# Antibody Fv variants against a Paenibacillus DUF2642 protein

The target was a DUF2642 domain-containing protein from Paenibacillus.

Target sequence: MNQPYAVQPQPIFEVQPFVVQALQSLLGQTLVLETPRGSVSGALKDVKPDHVVVHGTDGNLYFVAVCHIIWIMPVK

Starting heavy chain (HC) and light chain (LC), each numbered sequentially: VH: EVQLVQSGAEVKKPGSSVKVSCKASGYPFSINLLSWVRQAPGQGLEWMGEIIPIYGTTYYAQKFQGRVTITADESTSTAYMELSSLRSEDTAVYYCARLIHSENNPPYWGQGTLVTVSS VL: NFMLTQPHSVSESPGKTVTISCTRSSGSIGDIIIQWYQQRPGSAPTTVIYRNSKRPSGVPDRFSGSIDSSSNSASLTISGLKTEDEADYYCQSWDDSAAVYVFGGGTKLTVL

A model of the two together, with the target as the first chain:
């Protein structure tokens, strides 16, 4: 007996393994991250499944949620 | 008030290791970069490496890669720097320092730990 | 990666003004943040300028920091020199591309 198609809701998995893998390849390098509240420029210090750590060019240490990253631009 | 208080002076023989401690207070230790910097007698300041204490993530200057190990204990707000295979040119004052600033807080330095390597 | 170059020594009389330079070897000085430390003999360094031009609480306003793009350098200026200003002075920044911190070689200030 065929079951009707399940429409919604389904759990949304918030892990983005290919984005995290790409960010891990940039560890120790300078990048620009665009977020809805502006850009963060600096050295990528750590990558976790849900956030990254950037030592900004302004001297601040940023903990940026991966789900709030719009685009990533490696800088040399 | 930010304080970085280091362990006392040490005299070591060549080929041995030294481990210097740095107890932090007055700021959020776990989420701030902490560096180790050394100064040989009559010489300038030389950056050795840093740690992000909450994750234990470290970066080392190339000169010290393979000989230096930086660690942190969040429960005691204490960082450690261990330098192995000591030589006479490792005789120096070793500083822990928060070289970055946070929320308009300037860099801050520990009092320094003299390590003397003599045969 | 880049270096920060300082003069080895400078001297000036009490009451006068001295400027200590910190020149970036490659890349623009405007792309980095310069901090300045004072180190008296036998003592740990202390911050006199951070974020190019800010003074920590307790540092006299006769200490100032500036950036000059045309010479690709930062400067620490000390006016109204006092004998207690006799010390070594270091500029410092960080090199994002090499993931290292960079110190100038240091400048010995003598107050005669």
């Amino acid at each position: 007996m065929n079951q009707p198609y399940a429409v919604q809701p389904q759990p949304i998995f918030e892990v983005q393994p290919f984005v995290v893998q790409a960010l891990q390849s940039l560890l120790g390098q300078t990048l620009v991250l665009e977020t809805p509240r502006g850009s963060v420029s600096g050295a990528l210090k750590d990558v976790k499944p849900d956030h990254v750590v950037v030592h900004g060019t302004d001297g601040n240490l940023y903990f940026v949620a991966v789900c709030h990253i719009i685009w990533i631009m490696p800088v040399k | 008030e930010v304080q970085l208080v280091q362990s006392g002076a040490e005299v070591k023989k060549p080929g041995s290791s030294v481990k210097v401690s740095c107890k932090a207070s007055g700021y959020p230790f776990s989420i701030n970069l902490l560096s180790w910097v050394r100064q040989a007698p009559g010489q300038g300041l030389e950056w050795m490496g840093e740690i992000i204490p909450i994750y234990g993530t470290t970066y080392y200057a190339q000169k010290f890669q393979g000989r230096v190990t930086i660690t942190a204990d969040e429960s005691t707000s204490t960082a450690y720097m261990e330098l192995s295979s000591l030589r006479s040119e490792d005789t120096a004052v070793y500083y822990c320092a928060r070289l970055i600033h946070s929320e308009n807080n300037p860099p801050y330095w520990g009092q320094g730990t003299l390590v003397t390597v003599s045969s | 990666n880049f270096m920060l170059t300082q003069p080895h020594s400078v001297s000036e009389s009490p009451g006068k003004t001295v400027t200590i330079s910190c020149t970036r070897s490659s890349g623009s000085i405007g792309d980095i943040i310069i901090q300045w430390y004072q180190q008296r003999p036998g003592s740990a360094p202390t911050t006199v300028i951070y974020r190019n031009s800010k003074r920590p609480s307790g540092v006299p306003d006769r200490f100032s920091g500036s950036i000059d793009s045309s010479s690709n350098s930062a400067s620490l200026t000390i006016s109204g020199l006092k004998t207690e200003d006799e010390a070594d002075y270091y500029c410092q920044s960080w090199d994002d591309s090499a993931a290292v911190y960079v110190f100038g070689g240091g400048t010995k200030l003598t107050v005669l």

All structures and outcomes here were predicted by computation, and none was measured in an experiment.

## Trial 1: HC I52R

HC I52, in CDR-H2, lightly touched target K45, D46 and V53. With arginine there, predicted binding was far weaker, and the change was dropped. No reliable complex emerged; a long, charged side chain probably fitted poorly between target K45 and the nonpolar V53.

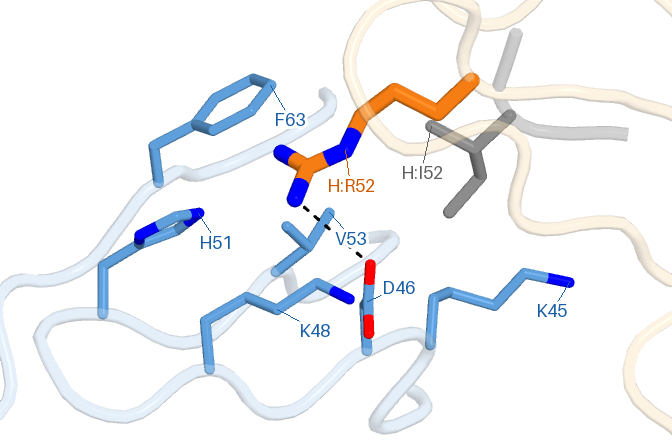
HC I52R near target K45, D46 and V53, with the old side chain gray, the new one orange and target residues blue. These views use one predicted model apiece and draw its polar contacts as dashes; a bond that most other predictions lack is treated as absent in the text.

## Trial 2: LC S97L

LC S97, in CDR-L3, grazed target G28 and T30. The leucine variant ranked about level with the current lead and was not kept. Leucine packed against target T30, apparently to little benefit.

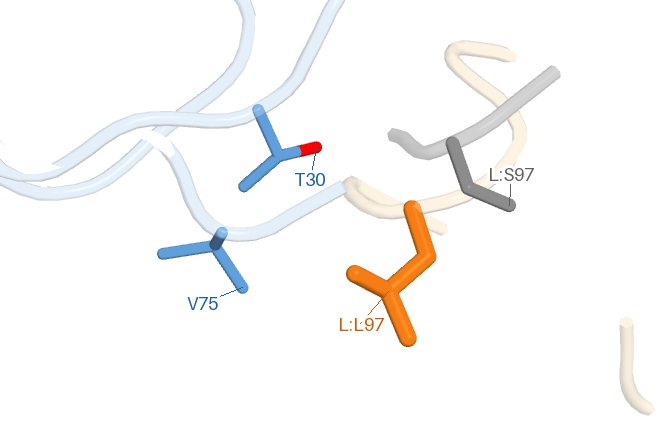
LC S97L with target T30 and V75.

## Trial 3: HC T57A

HC T57, in CDR-H2, lay against target D46 and hydrogen-bonded to it. Alanine made a poorer predicted binder. Its placement was uncertain, but losing the hydroxyl that paired with the aspartate was a likely cause.

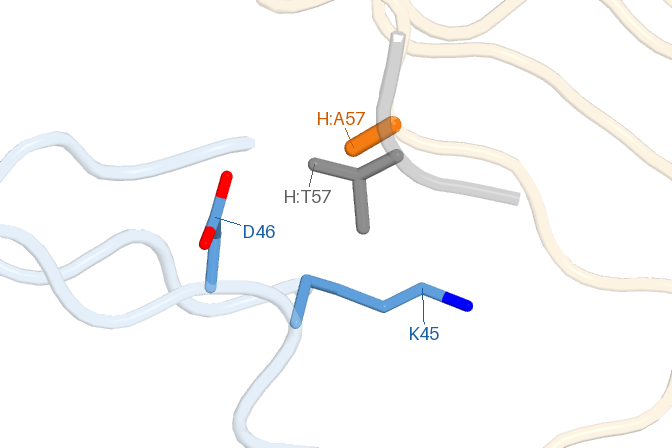
HC T57A beside target K45 and D46.

## Trial 4: HC Y59F and LC I33W

HC Y59, in CDR-H2, packed against target K45 and hydrogen-bonded to its backbone, while LC I33, in CDR-L1, rested on target D58. Predicted binding was essentially unchanged, and neither change was kept. Both new rings preserved the packing, but the hydrogen bond disappeared and LC W94 lost contact with target G59. The tyrosine hydroxyl seemed dispensable, at least in this pairing.

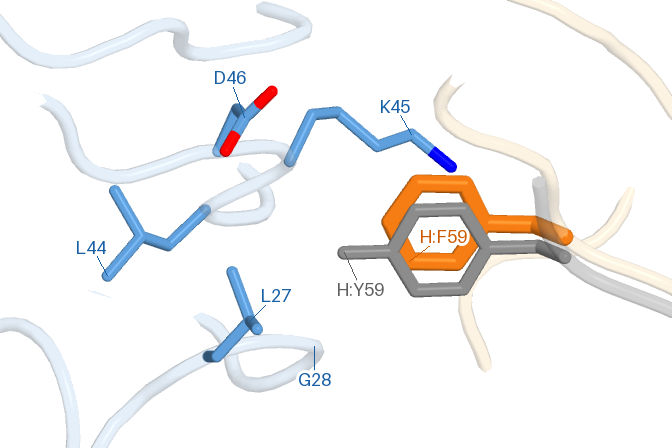
HC Y59F with target L44, K45 and D46.

## Trial 5: HC L33T and LC R51S

HC L33, in CDR-H1, sat against target L61, and LC R51, in CDR-L2, hydrogen-bonded to the backbone of target D58. The double variant ranked lower. It could not be docked with confidence. Shorter, polar side chains may have given up both interactions, though neither change was tested alone.

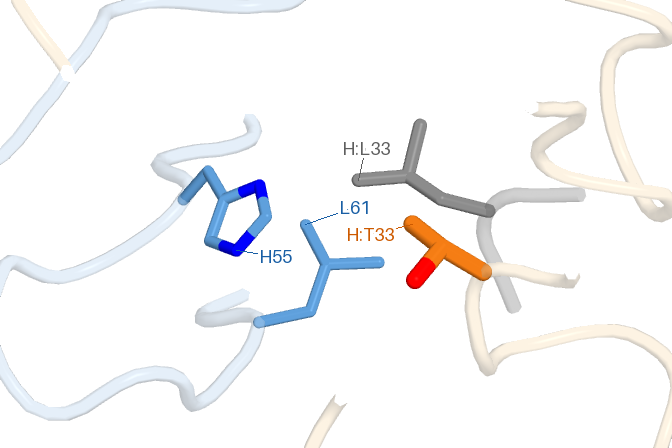
HC L33T near target H55 and L61.

## Trial 6: LC W94S

The ring of LC W94, in CDR-L3, lay on target H55 and G59. Serine left the ranking about the same, and the current lead stood. It made no lasting contact, but HC I100 gained packing against target L61, which may have compensated.

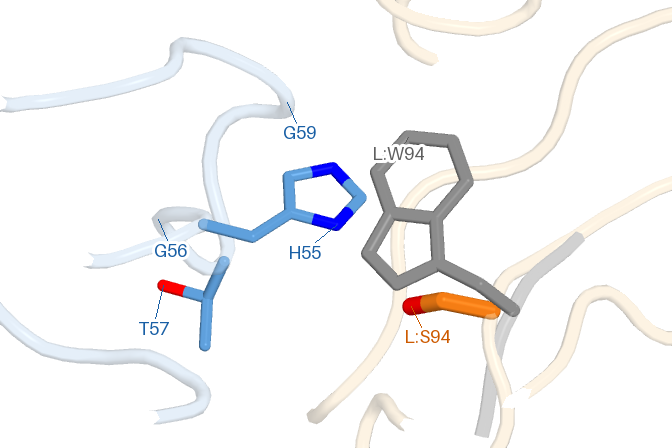
LC W94S with target H55, G56, T57 and G59.

## Trial 7: HC T57P

Proline replaced HC T57, the hydrogen-bond partner of target D46. Predicted binding was weaker, with no dependable model of the complex. Proline restricts the backbone, but the simplest explanation covering both it and alanine was the missing hydroxyl.

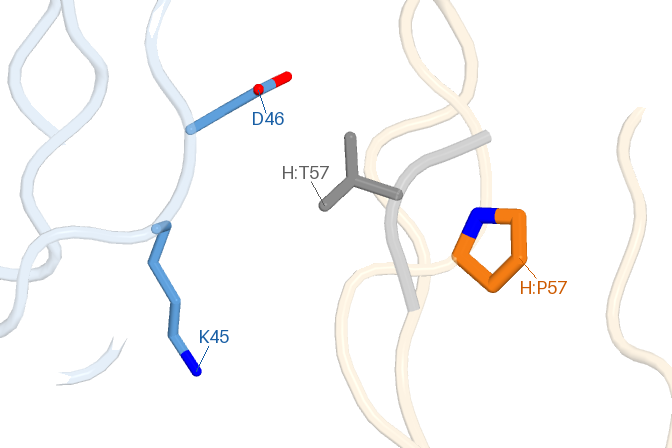
HC T57P beside target K45 and D46.

## Trial 8: HC I31P and HC Y55L

HC I31, in CDR-H1, contacted target F63. HC Y55, in CDR-H2, packed against target K48, V53 and F63 and hydrogen-bonded to target H51. Together the changes gave a poorer predicted binder, whose contacts could not be assigned. Leucine lacks tyrosine's ring and hydroxyl, and proline may have distorted its loop; either could have been responsible.

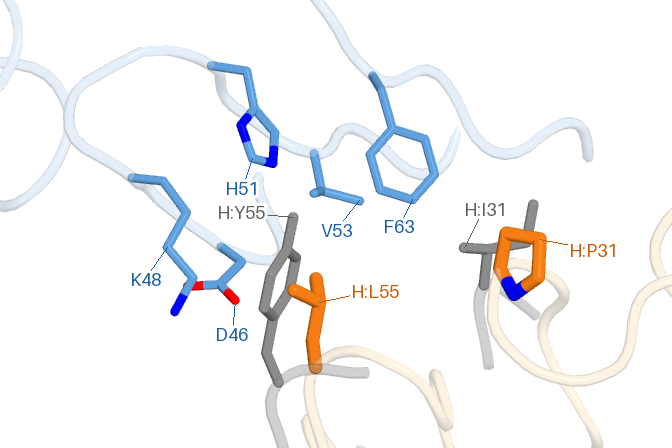
HC Y55L and HC I31P with target K48, H51, V53 and F63.

## Trial 9: HC I52E and LC A99Q

HC I52 sat loosely by target K45, D46 and V53, and LC A99, in CDR-L3, brushed target G28 and K45. This variant ranked far lower and had no trustworthy bound structure. Read alongside trial 1, it suggested that HC position 52 tolerated neither charge, although the glutamine may have contributed.

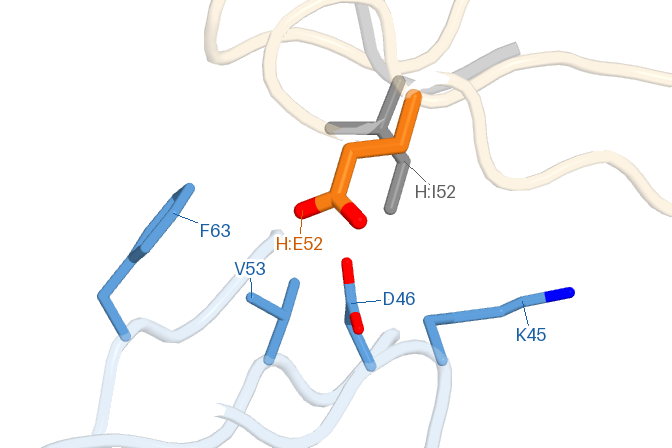
HC I52E among target K45, D46, V53 and F63.

## Trial 10: LC S97N

Asparagine replaced LC S97, which only just reached target G28 and T30. Predicted binding hardly moved, so serine stayed. The amide merely skimmed target G28 and apparently found no hydrogen-bond partner.

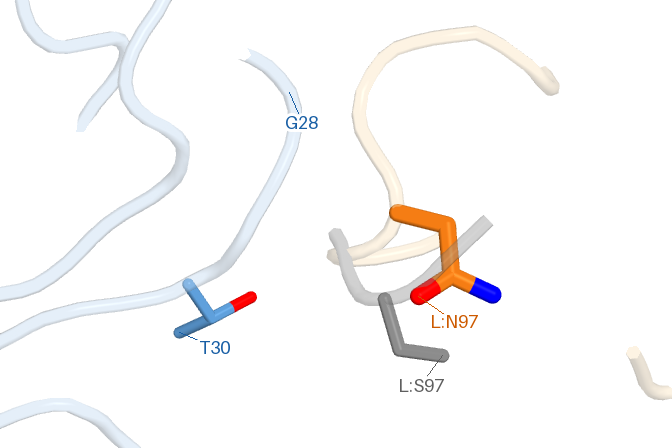
LC S97N near target G28 and T30.

## Trial 11: LC R51K

LC R51 donated a hydrogen bond to the backbone of target D58. The lysine variant was a comparable predicted binder and was not adopted. Lysine had no persistent contact, but HC H101 now bonded to the same residue's backbone, perhaps offsetting the loss.

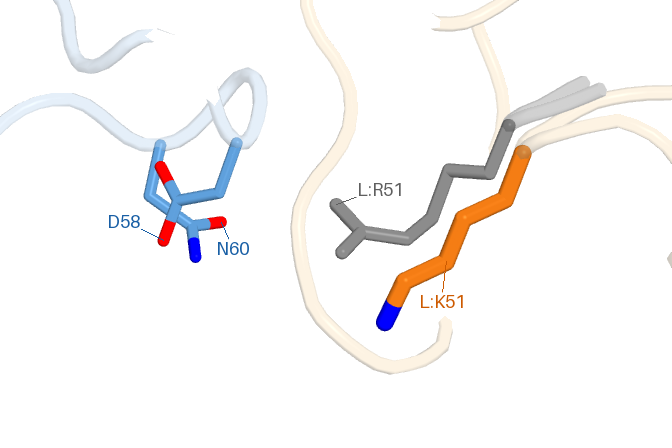
LC R51K with target D58 and N60.

## Trial 12: LC D96A

LC D96, in CDR-L3, made glancing contacts with target T30, G42, A43, H55 and T57. With alanine, predicted binding was stronger, and this variant became the current lead.

LC A96 packed against target T57, and its backbone hydrogen-bonded to target T30. LC W94 traded its packing on target G59 for a hydrogen bond to the backbone of target G56. A carboxylate is costly to take out of water without a partner, so a small neutral residue probably let the loop settle more closely.

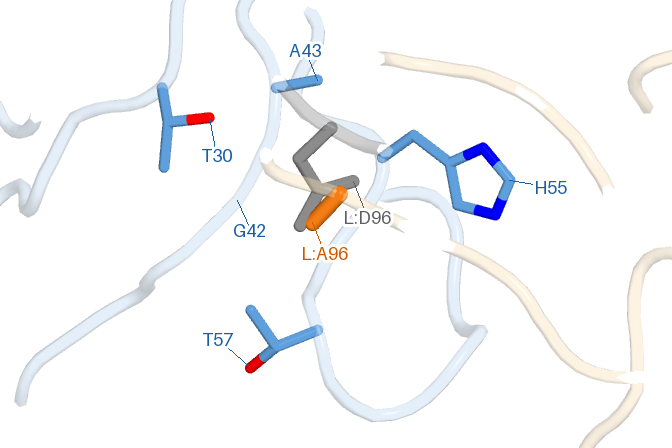
LC D96A among target T30, G42, A43, H55 and T57.

## Trial 13: LC S97L

In the current lead, now carrying LC A96, LC S97 faintly touched target T30. Leucine again ranked about the same and was left out. It packed against that threonine as in trial 2, suggesting that extra side-chain contact there mattered little.

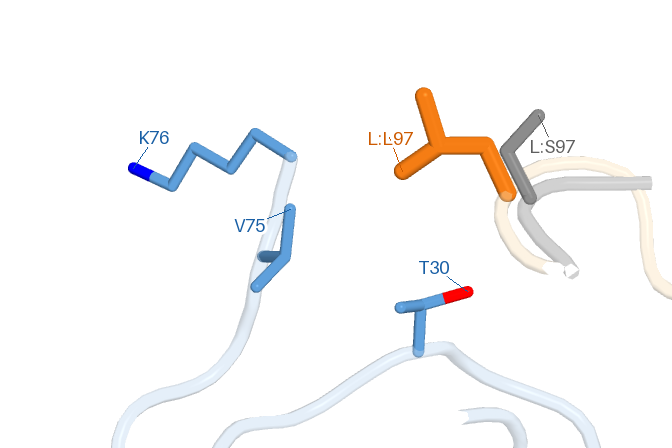
LC S97L with target T30, V75 and K76.

## Trial 14: LC I33K and LC A99N

LC I33 rested on target D58, and LC A99 had marginal contact with target G28 and A43. The pair made a better predicted binder, and both changes entered the current lead.

LC N99 hydrogen-bonded to target K45, while LC K33 kept the packing on target D58 without a modelled salt bridge. LC W94 gained a bond to the backbone of target H55, LC A96 packed against target G42, and HC Y55 lost contact with target F63. The new hydrogen bonds or a positive charge near the aspartate could have helped, but the two changes were not separated.

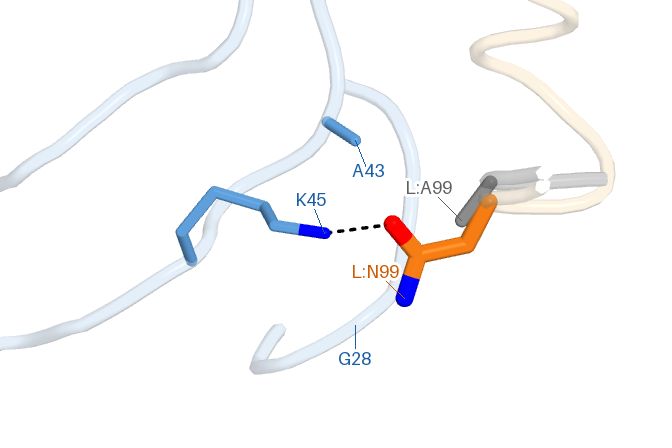
LC A99N near target G28, A43 and K45.

## Trial 15: HC I52L

HC I52 still made only light contact with target K45, D46 and V53. The leucine variant ranked higher and became the current lead.

HC L52 packed against target V53 and F63. Elsewhere, HC Y55 gained packing on target H51, HC H101 formed a backbone-to-backbone hydrogen bond with target G59, and the LC S97 backbone bonded to target T30. Leucine branches one carbon farther out than isoleucine, which likely suited the shape of this hydrophobic patch. Such a patch would also explain the low ranking of both charged variants.

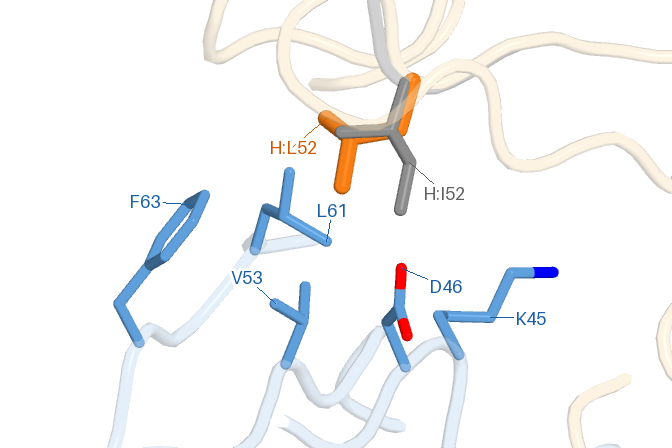
HC I52L with target K45, D46, V53, L61 and F63.

## Final design

The best design carried HC I52L, LC I33K, LC D96A and LC A99N. It ranked far higher than the start, and its interface was predicted with confidence.

Final sequence: VH: EVQLVQSGAEVKKPGSSVKVSCKASGYPFSINLLSWVRQAPGQGLEWMGEILPIYGTTYYAQKFQGRVTITADESTSTAYMELSSLRSEDTAVYYCARLIHSENNPPYWGQGTLVTVSS VL: NFMLTQPHSVSESPGKTVTISCTRSSGSIGDIKIQWYQQRPGSAPTTVIYRNSKRPSGVPDRFSGSIDSSSNSASLTISGLKTEDEADYYCQSWDASANVYVFGGGTKLTVL

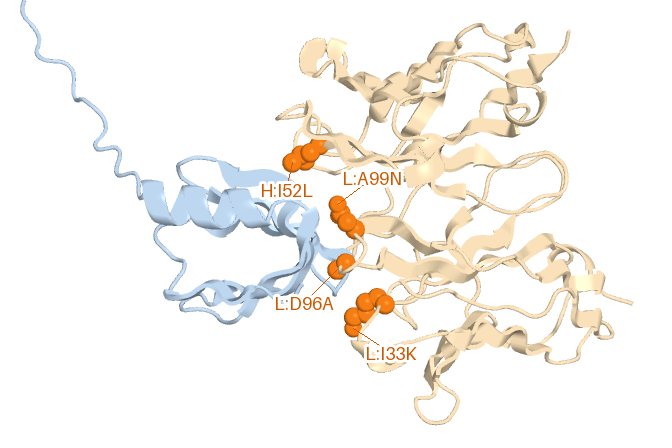
The final complex, with the target pale blue, the binder pale orange and side chains that differ from the start as orange spheres.

## What the target wanted from a binder

The predictions favored nonpolar side chains over target strand residues V53, L61 and F63, supplied by HC I31, HC L33, HC I100 and HC L52, where leucine outranked isoleucine. HC Y55 bordered this patch at target K48 and H51.

They also favored polar partners for the target's charged residues, most clearly HC T57 at target D46. In the final model, target K45 formed a salt bridge with HC E50 and hydrogen bonds with LC N99 and, through its backbone, HC Y59. LC K33 and LC R51 met target D58, though LC K33 and LC N99 were supported only as a pair. At LC position 96, small, neutral alanine was preferred to aspartate.

The substitutions tried at LC S97, along with LC W94S and LC R51K, made little difference. The predictions argued against charge at HC position 52, against losing the HC T57 hydroxyl, and against the pairs HC L33T with LC R51S and HC I31P with HC Y55L.